# Mutating a minibinder against an SsgA family regulator

The target is an SsgA family sporulation/cell division regulator from Nocardiopsis.

Target sequence: MVQNTPAQPITHHIVGMLIGPPDTLVTLALSYDAADPYTASLVFPATEGHPDGVVWDIDRGTLAQGLTRPAGDGDVRVAPHTRHGRNPRASRGIALDFFGPGQFARMVLNQTDLTRFLADTYEAVPSGTEPTRLDVDDTIARLLGAA

Starting binder sequence: SKRRRIFEAALRYLRALLDPDYLENVSPEEAEAFYRRMKELLENYLERESDPERGREALEELLEYLKENKRILEQPHWYVFFKMVRRGVEAEGR

Co-folded model of the target and the binder:
Amino acid sequence: MVQNTPAQPITHHIVGMLIGPPDTLVTLALSYDAADPYTASLVFPATEGHPDGVVWDIDRGTLAQGLTRPAGDGDVRVAPHTRHGRNPRASRGIALDFFGPGQFARMVLNQTDLTRFLADTYEAVPSGTEPTRLDVDDTIARLLGAA
Amino acid sequence: SKRRRIFEAALRYLRALLDPDYLENVSPEEAEAFYRRMKELLENYLERESDPERGREALEELLEYLKENKRILEQPHWYVFFKMVRRGVEAEGR
């Protein structure tokens, strides 16, 4: 039975390239919840080394800016990943650099996949309307009551 | 403590937001004042949290300042800071 509940998160399942020796194809989900309107998430499935999976959060606006020019917030950097070789059929990649404790990781994602995902998120929560989804007043009231 | 670690991370994040590239809708003067006051309020709460009455008073002062600055907290990166502070306040079941 379908209840009248808030809209479910927007989720797109995609394939990315984890850069290393060797470069490795990785399946992941892009996730966006309108209740947290500024955040997009990269959700990696469980593996032997990470039995609970891994989630990387990034600002939606930063991700969108990174599709055309370098953008970041200190722990994450997003930028076009231009490949030389001039293959006209190759989709442009977008590099996401993550700086963890003592570690660095780079993923290259397909620009078309990111554009489709972001378009869905901006259709649901248009740019500039994010404040209408925030719970700042409710959160503060709850924290004051718990004090 | 866990709360201290969370607040320290939140303040490092907030300091990074003082970079002009992140100040789109917050003036440099507003951002600097917000940073300095948040640092005082978070440290004050950490110093007083073990005393029920003084801890409550420090928390109320912190939360009132956040309420006064709702406009800043609703900006993209600044809302992330707010979520970190929320997590720190909630950290030890308080």

Every structure and outcome here is computed, and none has been measured.

## What does Tyr22Asn + Leu66Trp + Lys83Tyr + Arg86Tyr do to the binder?

Predicted affinity is lower than for the starting design, which remains the running best. Binder Lys83, in helix 4, loses the charge behind its salt bridge to target Asp36, and loop residue Tyr22 may need its length to reach the backbone of target Gly72. The mutant has no reliable pose, so these explanations are inferences.

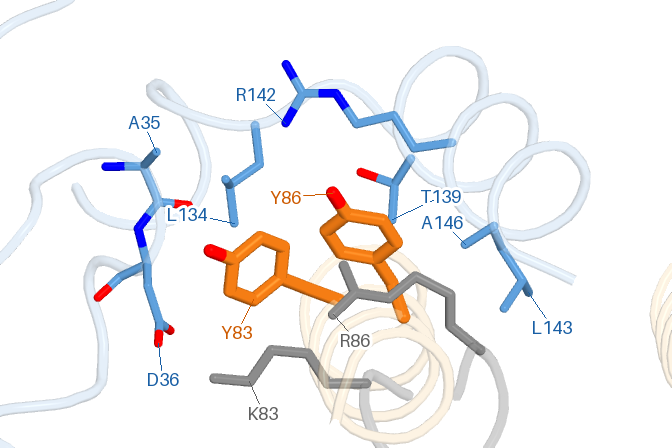
Lys83Tyr + Arg86Tyr near target Asp36, Thr139 and Leu143, with old side chains gray, new ones orange and target residues blue. Throughout, dashed lines are the polar contacts of just the one model drawn; only those that persist from model to model count as bonds in the text.

## How does Glu60Arg + Lys67Arg + Glu74Lys + Phe82Leu fare?

It is computed to be unfavorable, with no dependable placement on the target. Binder Glu60 and Glu74, which lie against target Leu144 and Leu134, both reverse charge. The smaller Leu82 may also cover target Val136, Thr139 and Ile140 less well than the phenylalanine ring.

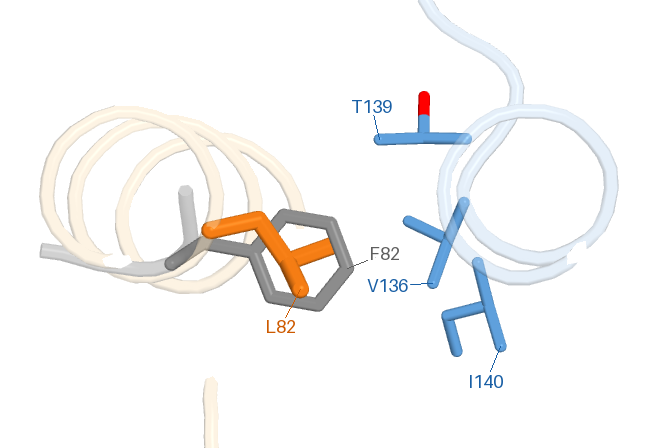
Phe82Leu beside target Val136, Thr139 and Ile140.

## What happens with Glu60Phe + Lys67Trp?

Predicted affinity is lower. In the binder's helix 3, Glu60 rests on target Leu144 and Lys67 only grazes target Ile140. Rings might seem to suit such greasy neighbors but may be too bulky, a guess that the uncertain pose cannot confirm.

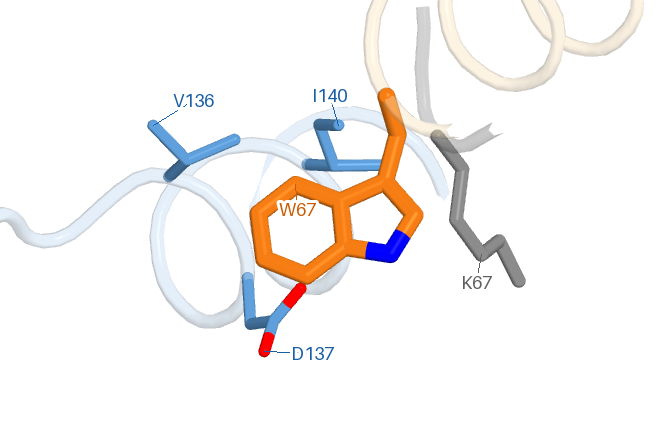
Lys67Trp near target Val136, Asp137 and Ile140, overlaid on the earlier pose.

## What comes of Pro76Ser + Tyr79Phe + Phe82Leu?

The combination is computed to be unfavorable, and its binding mode is unresolved. All three sit in the binder's helix 4. Serine offers target Tyr38 less nonpolar surface than proline, Phe79 lacks the hydroxyl that may supply the hydrogen bond to target Asp135, and position 82 loses its ring.

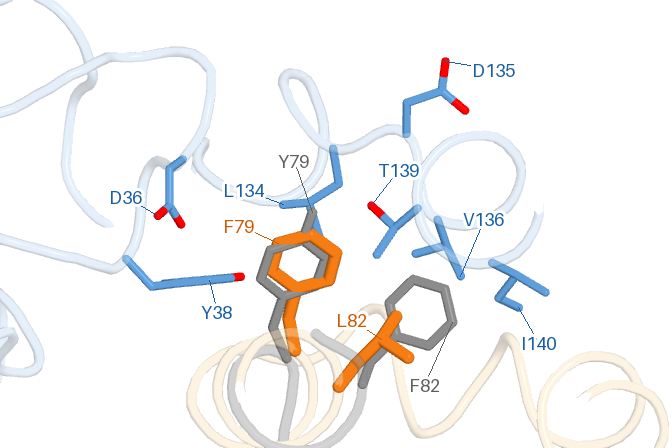
Tyr79Phe + Phe82Leu near target Tyr38, Asp135, Val136 and Ile140.

## How does Arg56Leu + Glu74Leu + Pro76Ile + Lys83Thr compare?

Predicted affinity is lower than for the running best, and no trustworthy pose emerges. Binder Thr83 is short and neutral, so it cannot form the salt bridge to target Asp36. Changing binder Glu74 and Pro76 may also disturb the junction of helices 3 and 4, where both touch target Tyr38.

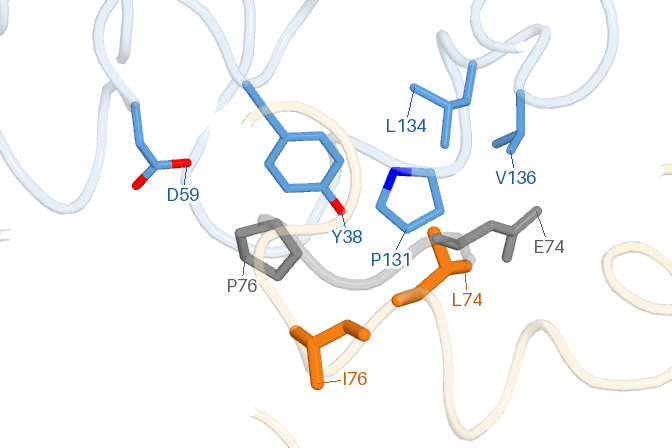
Glu74Leu + Pro76Ile near target Tyr38 and Leu134.

## What is the effect of Glu60Asn + Glu74Arg + Pro76Leu + Lys83Ala?

It is computed to be strongly unfavorable. The binder's helix junction is altered again, and Ala83 can neither pair with target Asp36 nor hydrogen-bond to target Thr39 through its side chain. With no credible pose, the larger drop is unexplained.

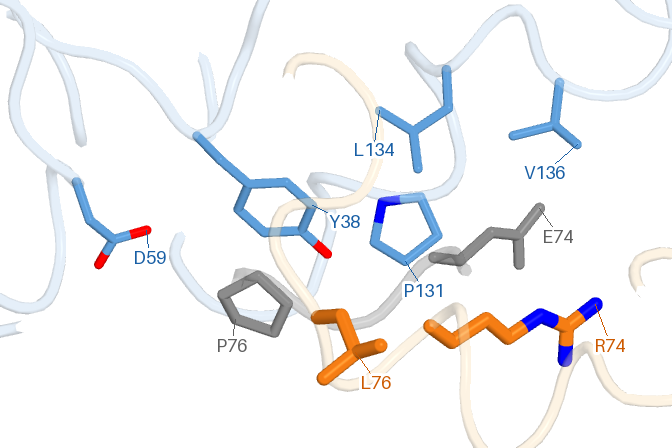
Glu74Arg + Pro76Leu near target Tyr38 and Leu134, overlaid on the earlier pose.

## Where does Leu66Ala + Glu74Leu + Tyr79Phe lead?

Predicted affinity is much lower, and the mutant cannot be placed reliably. The binder's Glu74 and Tyr79, both contacts of target Tyr38 and Leu134, lose their polar tips. Binder Leu66 hardly reaches target Ile140, so any harm from alanine may concern the binder's own packing.

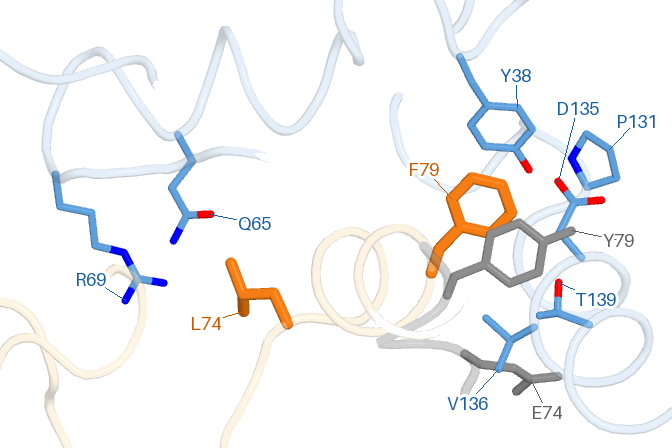
Tyr79Phe + Glu74Leu near target Tyr38, Asp135 and Val136.

## What does Phe82Trp + Glu92Asp change?

Predicted affinity is essentially unchanged, so the starting design stays the running best. Binder Trp82 covers target Val136, Thr139 and Ile140 just as phenylalanine does, suggesting room for a larger ring. Binder Lys67 settles against target Ile140, while loop position 92 stays clear of the target.

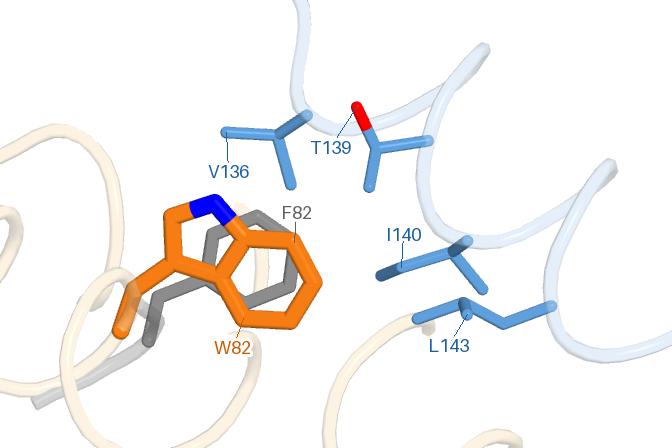
Phe82Trp beside target Val136, Thr139, Ile140 and Leu143.

## How does Leu63Ala + Leu73Ser + Glu74Arg turn out?

It is computed to be unfavorable, with an uncertain pose. Alanine probably cannot fill the place of binder Leu63 against target Leu143 and Leu144. Binder Ser73 also puts a polar group where leucine brushes target Val136, and position 74 reverses charge.

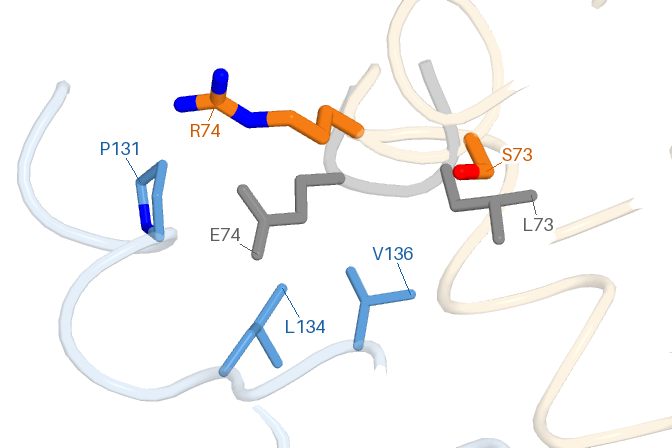
Glu74Arg + Leu73Ser near target Pro131, Leu134 and Val136.

## What follows from Glu24Gly + Leu66Met?

Predicted affinity is higher, and this mutant becomes the running best. The contacts hardly explain why: binder loop position 24 has no lasting target contact, and Met66 skims target Ile140 as leucine does. Binder Lys67 now leans on Ile140, but it also does so in Phe82Trp + Glu92Asp without a gain.

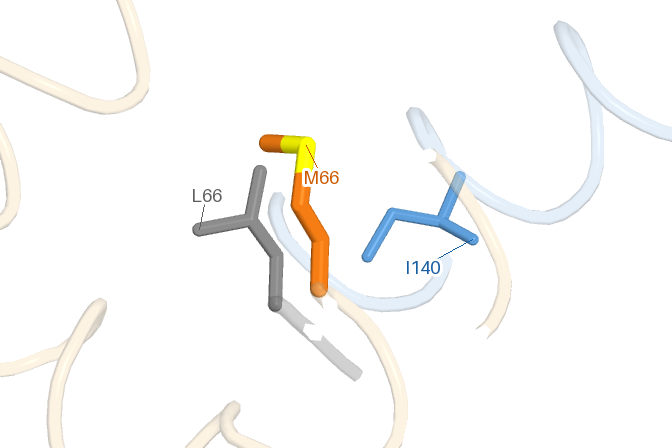
Leu66Met beside target Ile140.

## What happens with Arg56Lys + Phe82Leu + Val85Ile?

The set is computed to be strongly unfavorable and yields no dependable pose. In the running best, binder Arg56 touches target Ala147 and Val85 makes no persistent contact. Losing the binder's ring over target Val136, Thr139 and Ile140 is a plausible cause, though it is not isolated.

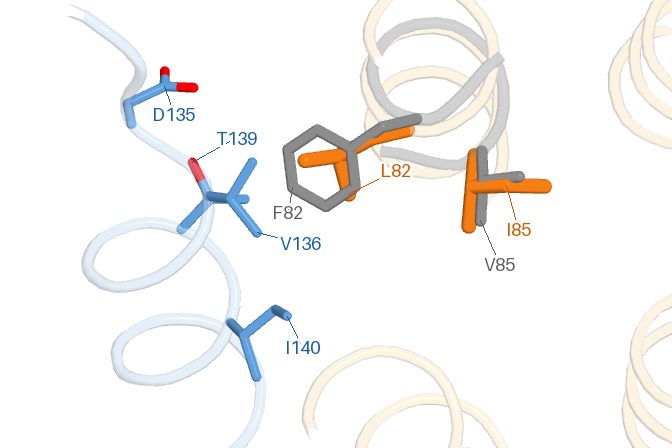
Phe82Leu + Val85Ile near target Val136, Thr139 and Ile140, overlaid on the earlier pose.

## How does Arg56Lys + Glu64Lys fare?

It is computed to be about neutral and is not kept. Binder Lys56 preserves the contact with target Ala147, and position 64 gives up only a faint touch on target Leu144. This tolerance points to Phe82Leu or Val85Ile as the likelier trouble in the previous mutant.

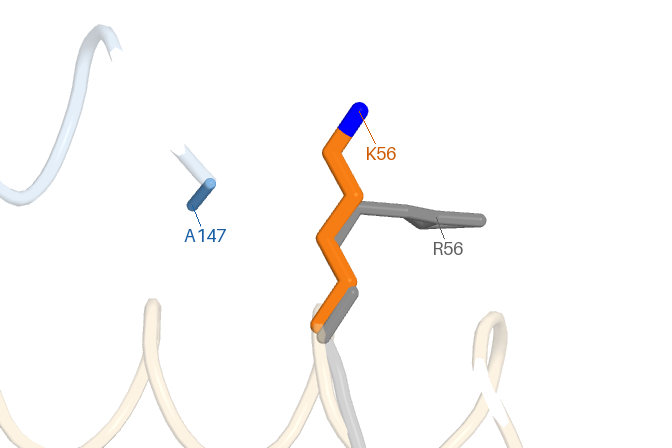
Arg56Lys beside target Ala147.

## What comes of Gly24Glu + Arg48Asn + Phe82Trp + Val89Ile?

This mutant is computed to be favorable and takes over as the running best. Binder Trp82 keeps the old packing and adds a hydrogen bond to target Asp135, something a phenylalanine ring cannot offer. Binder Ile89 stays on target Leu143, Leu63 gains target Ile140, and positions 24 and 48 remain off the interface. Since Trp82 appeared earlier without benefit, it cannot take sole credit.

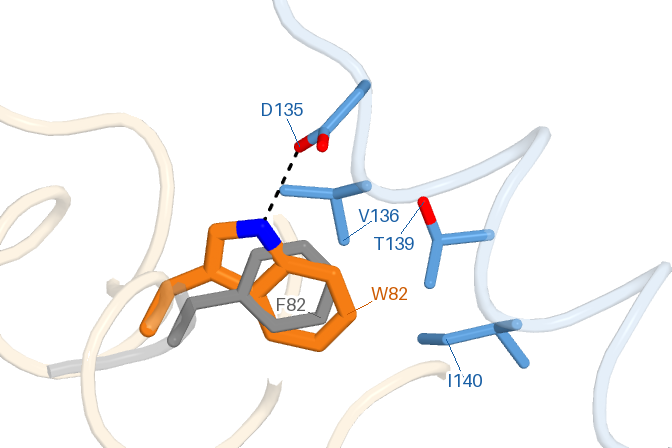
Phe82Trp beside target Asp135, Val136, Thr139 and Ile140.

## What is the effect of His77Thr + Trp82Leu?

Predicted affinity is far lower, and the pose is unresolved. In the running best, binder His77 lies against target Asp59 and hydrogen-bonds to target Asp73, which threonine may be too short to reach. Binder Leu82 gives up both the broad ring and its hydrogen bond to target Asp135.

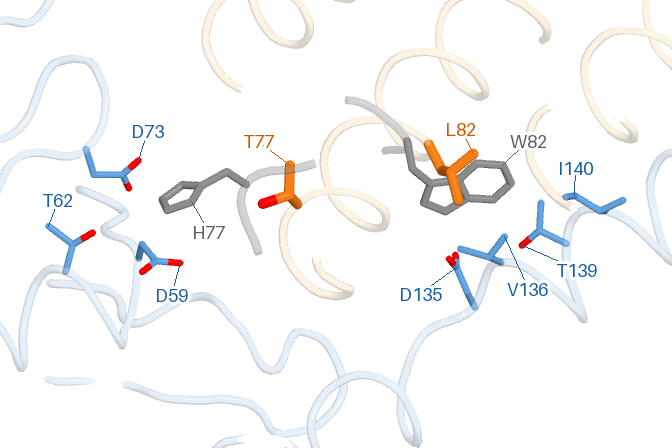
Trp82Leu + His77Thr near target Asp59, Asp73, Asp135 and Ile140, overlaid on the earlier pose.

## How does Lys67Gly + Pro76Phe + His77Thr compare?

It is computed to be strongly unfavorable, with no reliable placement. Binder Gly67 has no side chain to lay on target Ile140 and may loosen helix 3. Binder Phe76 could crowd target Tyr38, and the histidine facing target Asp59 and Asp73 is gone again.

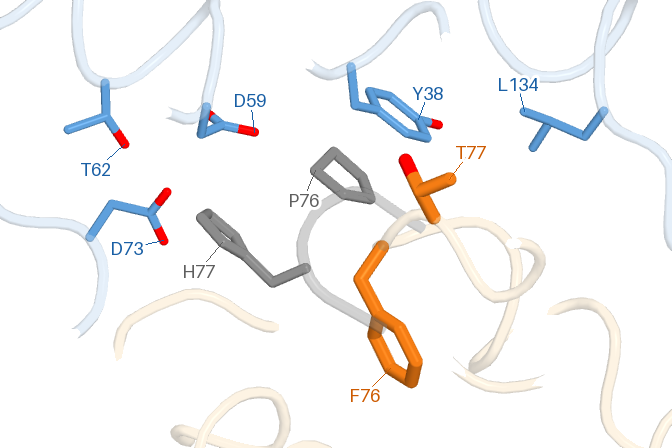
His77Thr + Pro76Phe near target Tyr38, Asp59 and Asp73, overlaid on the earlier pose.

## Where does Met66Leu + Trp78Tyr + Gly93Pro lead?

Predicted affinity is much higher, making this the new running best. Binder position 66 still only grazes target Ile140, and 78 and 93 make no lasting target contact, so the effect is probably indirect.

The binder's helix 1 joins the interface: Arg12 forms a salt bridge with target Asp75 and rests on target Pro101, while Tyr13 meets target Asp73. In exchange, the binder loses Glu74's backbone hydrogen bond to target Tyr38, Trp82's contact with target Val136 and Arg86's salt bridge to target Asp135. Which mutation drives the shift is unknown.

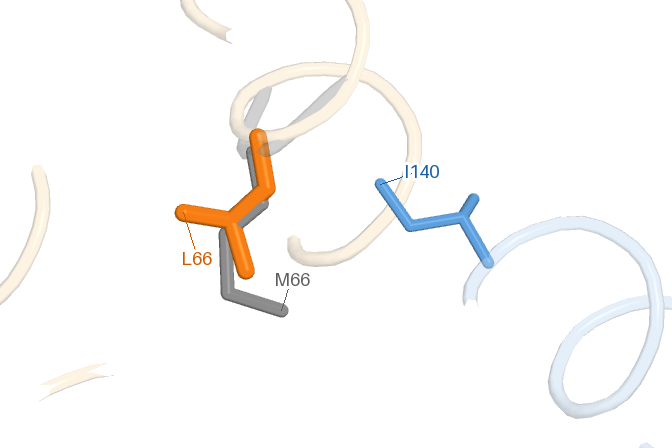
Met66Leu beside target Ile140, with the old binder overlaid on the new pose.

## What does Tyr22Phe + Lys83His + Met84Glu + Arg87Lys change?

Predicted affinity is far lower. Binder Phe22 touches target Gly72 but loses the hydrogen bond to its backbone. Binder His83 trades the salt bridge with target Asp36 for a hydrogen bond, and Glu84 brings negative charge close to target Asp57, where methionine had packed. Binder Lys87 still pairs with Asp57 but loses arginine's contacts with target Ser41 and Val55. Together, these changes seem poorly matched to an acidic surface.

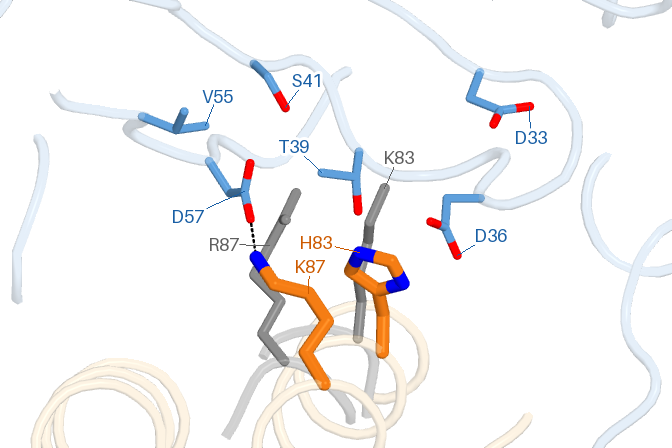
Lys83His + Arg87Lys near target Asp36, Thr39, Ser41, Val55 and Asp57.

## How does Leu63Tyr + Pro76Val turn out?

The pair is computed to be strongly unfavorable, and no credible pose is found. Binder Tyr63 may be too large for leucine's place against target Leu143 and Leu144, while Val76 replaces the proline that rests on target Tyr38.

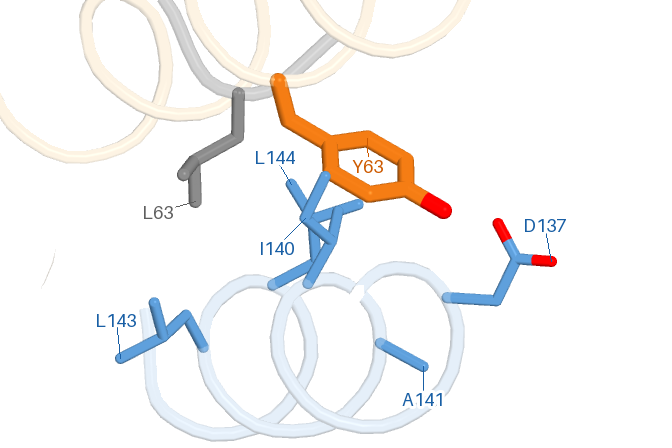
Leu63Tyr near target Ile140, Leu143 and Leu144, overlaid on the earlier pose.

## Which design is best overall?

It is the one reached with Met66Leu + Trp78Tyr + Gly93Pro. With positions 24 and 66 restored, it differs from the start by Arg48Asn + Trp78Tyr + Phe82Trp + Val89Ile + Gly93Pro. Its predicted affinity is much higher, and its interface is modelled with confidence.

Final binder sequence: SKRRRIFEAALRYLRALLDPDYLENVSPEEAEAFYRRMKELLENYLENESDPERGREALEELLEYLKENKRILEQPHYYVFWKMVRRGIEAEPR

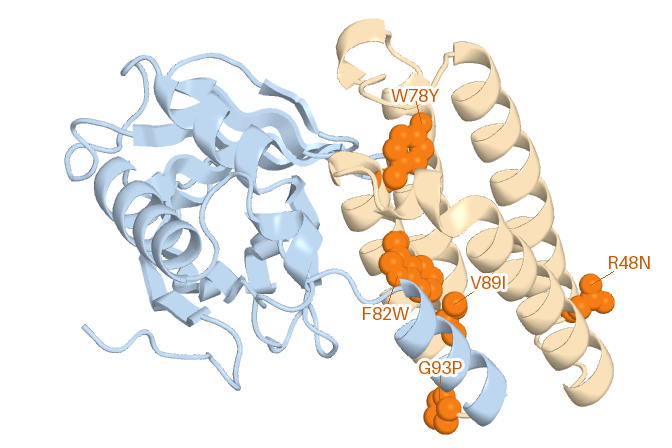
The final complex, with the target pale blue, the binder pale orange and side chains that differ from the start as orange spheres.

## What does this target want from a binder?

The predictions favor nonpolar cover for the target helix running from Val136 to Leu144. The binder supplies a leucine at 63, an aromatic ring at 82 and a branched aliphatic residue at 89. Binder Pro76 and Tyr79 sit against target Tyr38, with Tyr79 also hydrogen-bonding to the backbone of target Asp135.

They also favor positive charges and hydrogen-bond donors facing the target's acidic loops and strands. Binder Lys83 and Arg86 pair with target Asp36, Arg87 with target Asp57, Arg12 with target Asp75 and Lys70 with target Asp137. Binder Tyr13 and Tyr22 hydrogen-bond to target Asp73 and Gly72, and His77 lies against target Asp59.

The changes to avoid are leucine at binder position 82, an acid at 84, and replacement of Tyr22, Glu60, Leu63, Glu74, Pro76, His77, Tyr79 or Lys83. Each occurs only in mutants with lower predicted affinity, though always alongside other mutations, so individual blame is uncertain.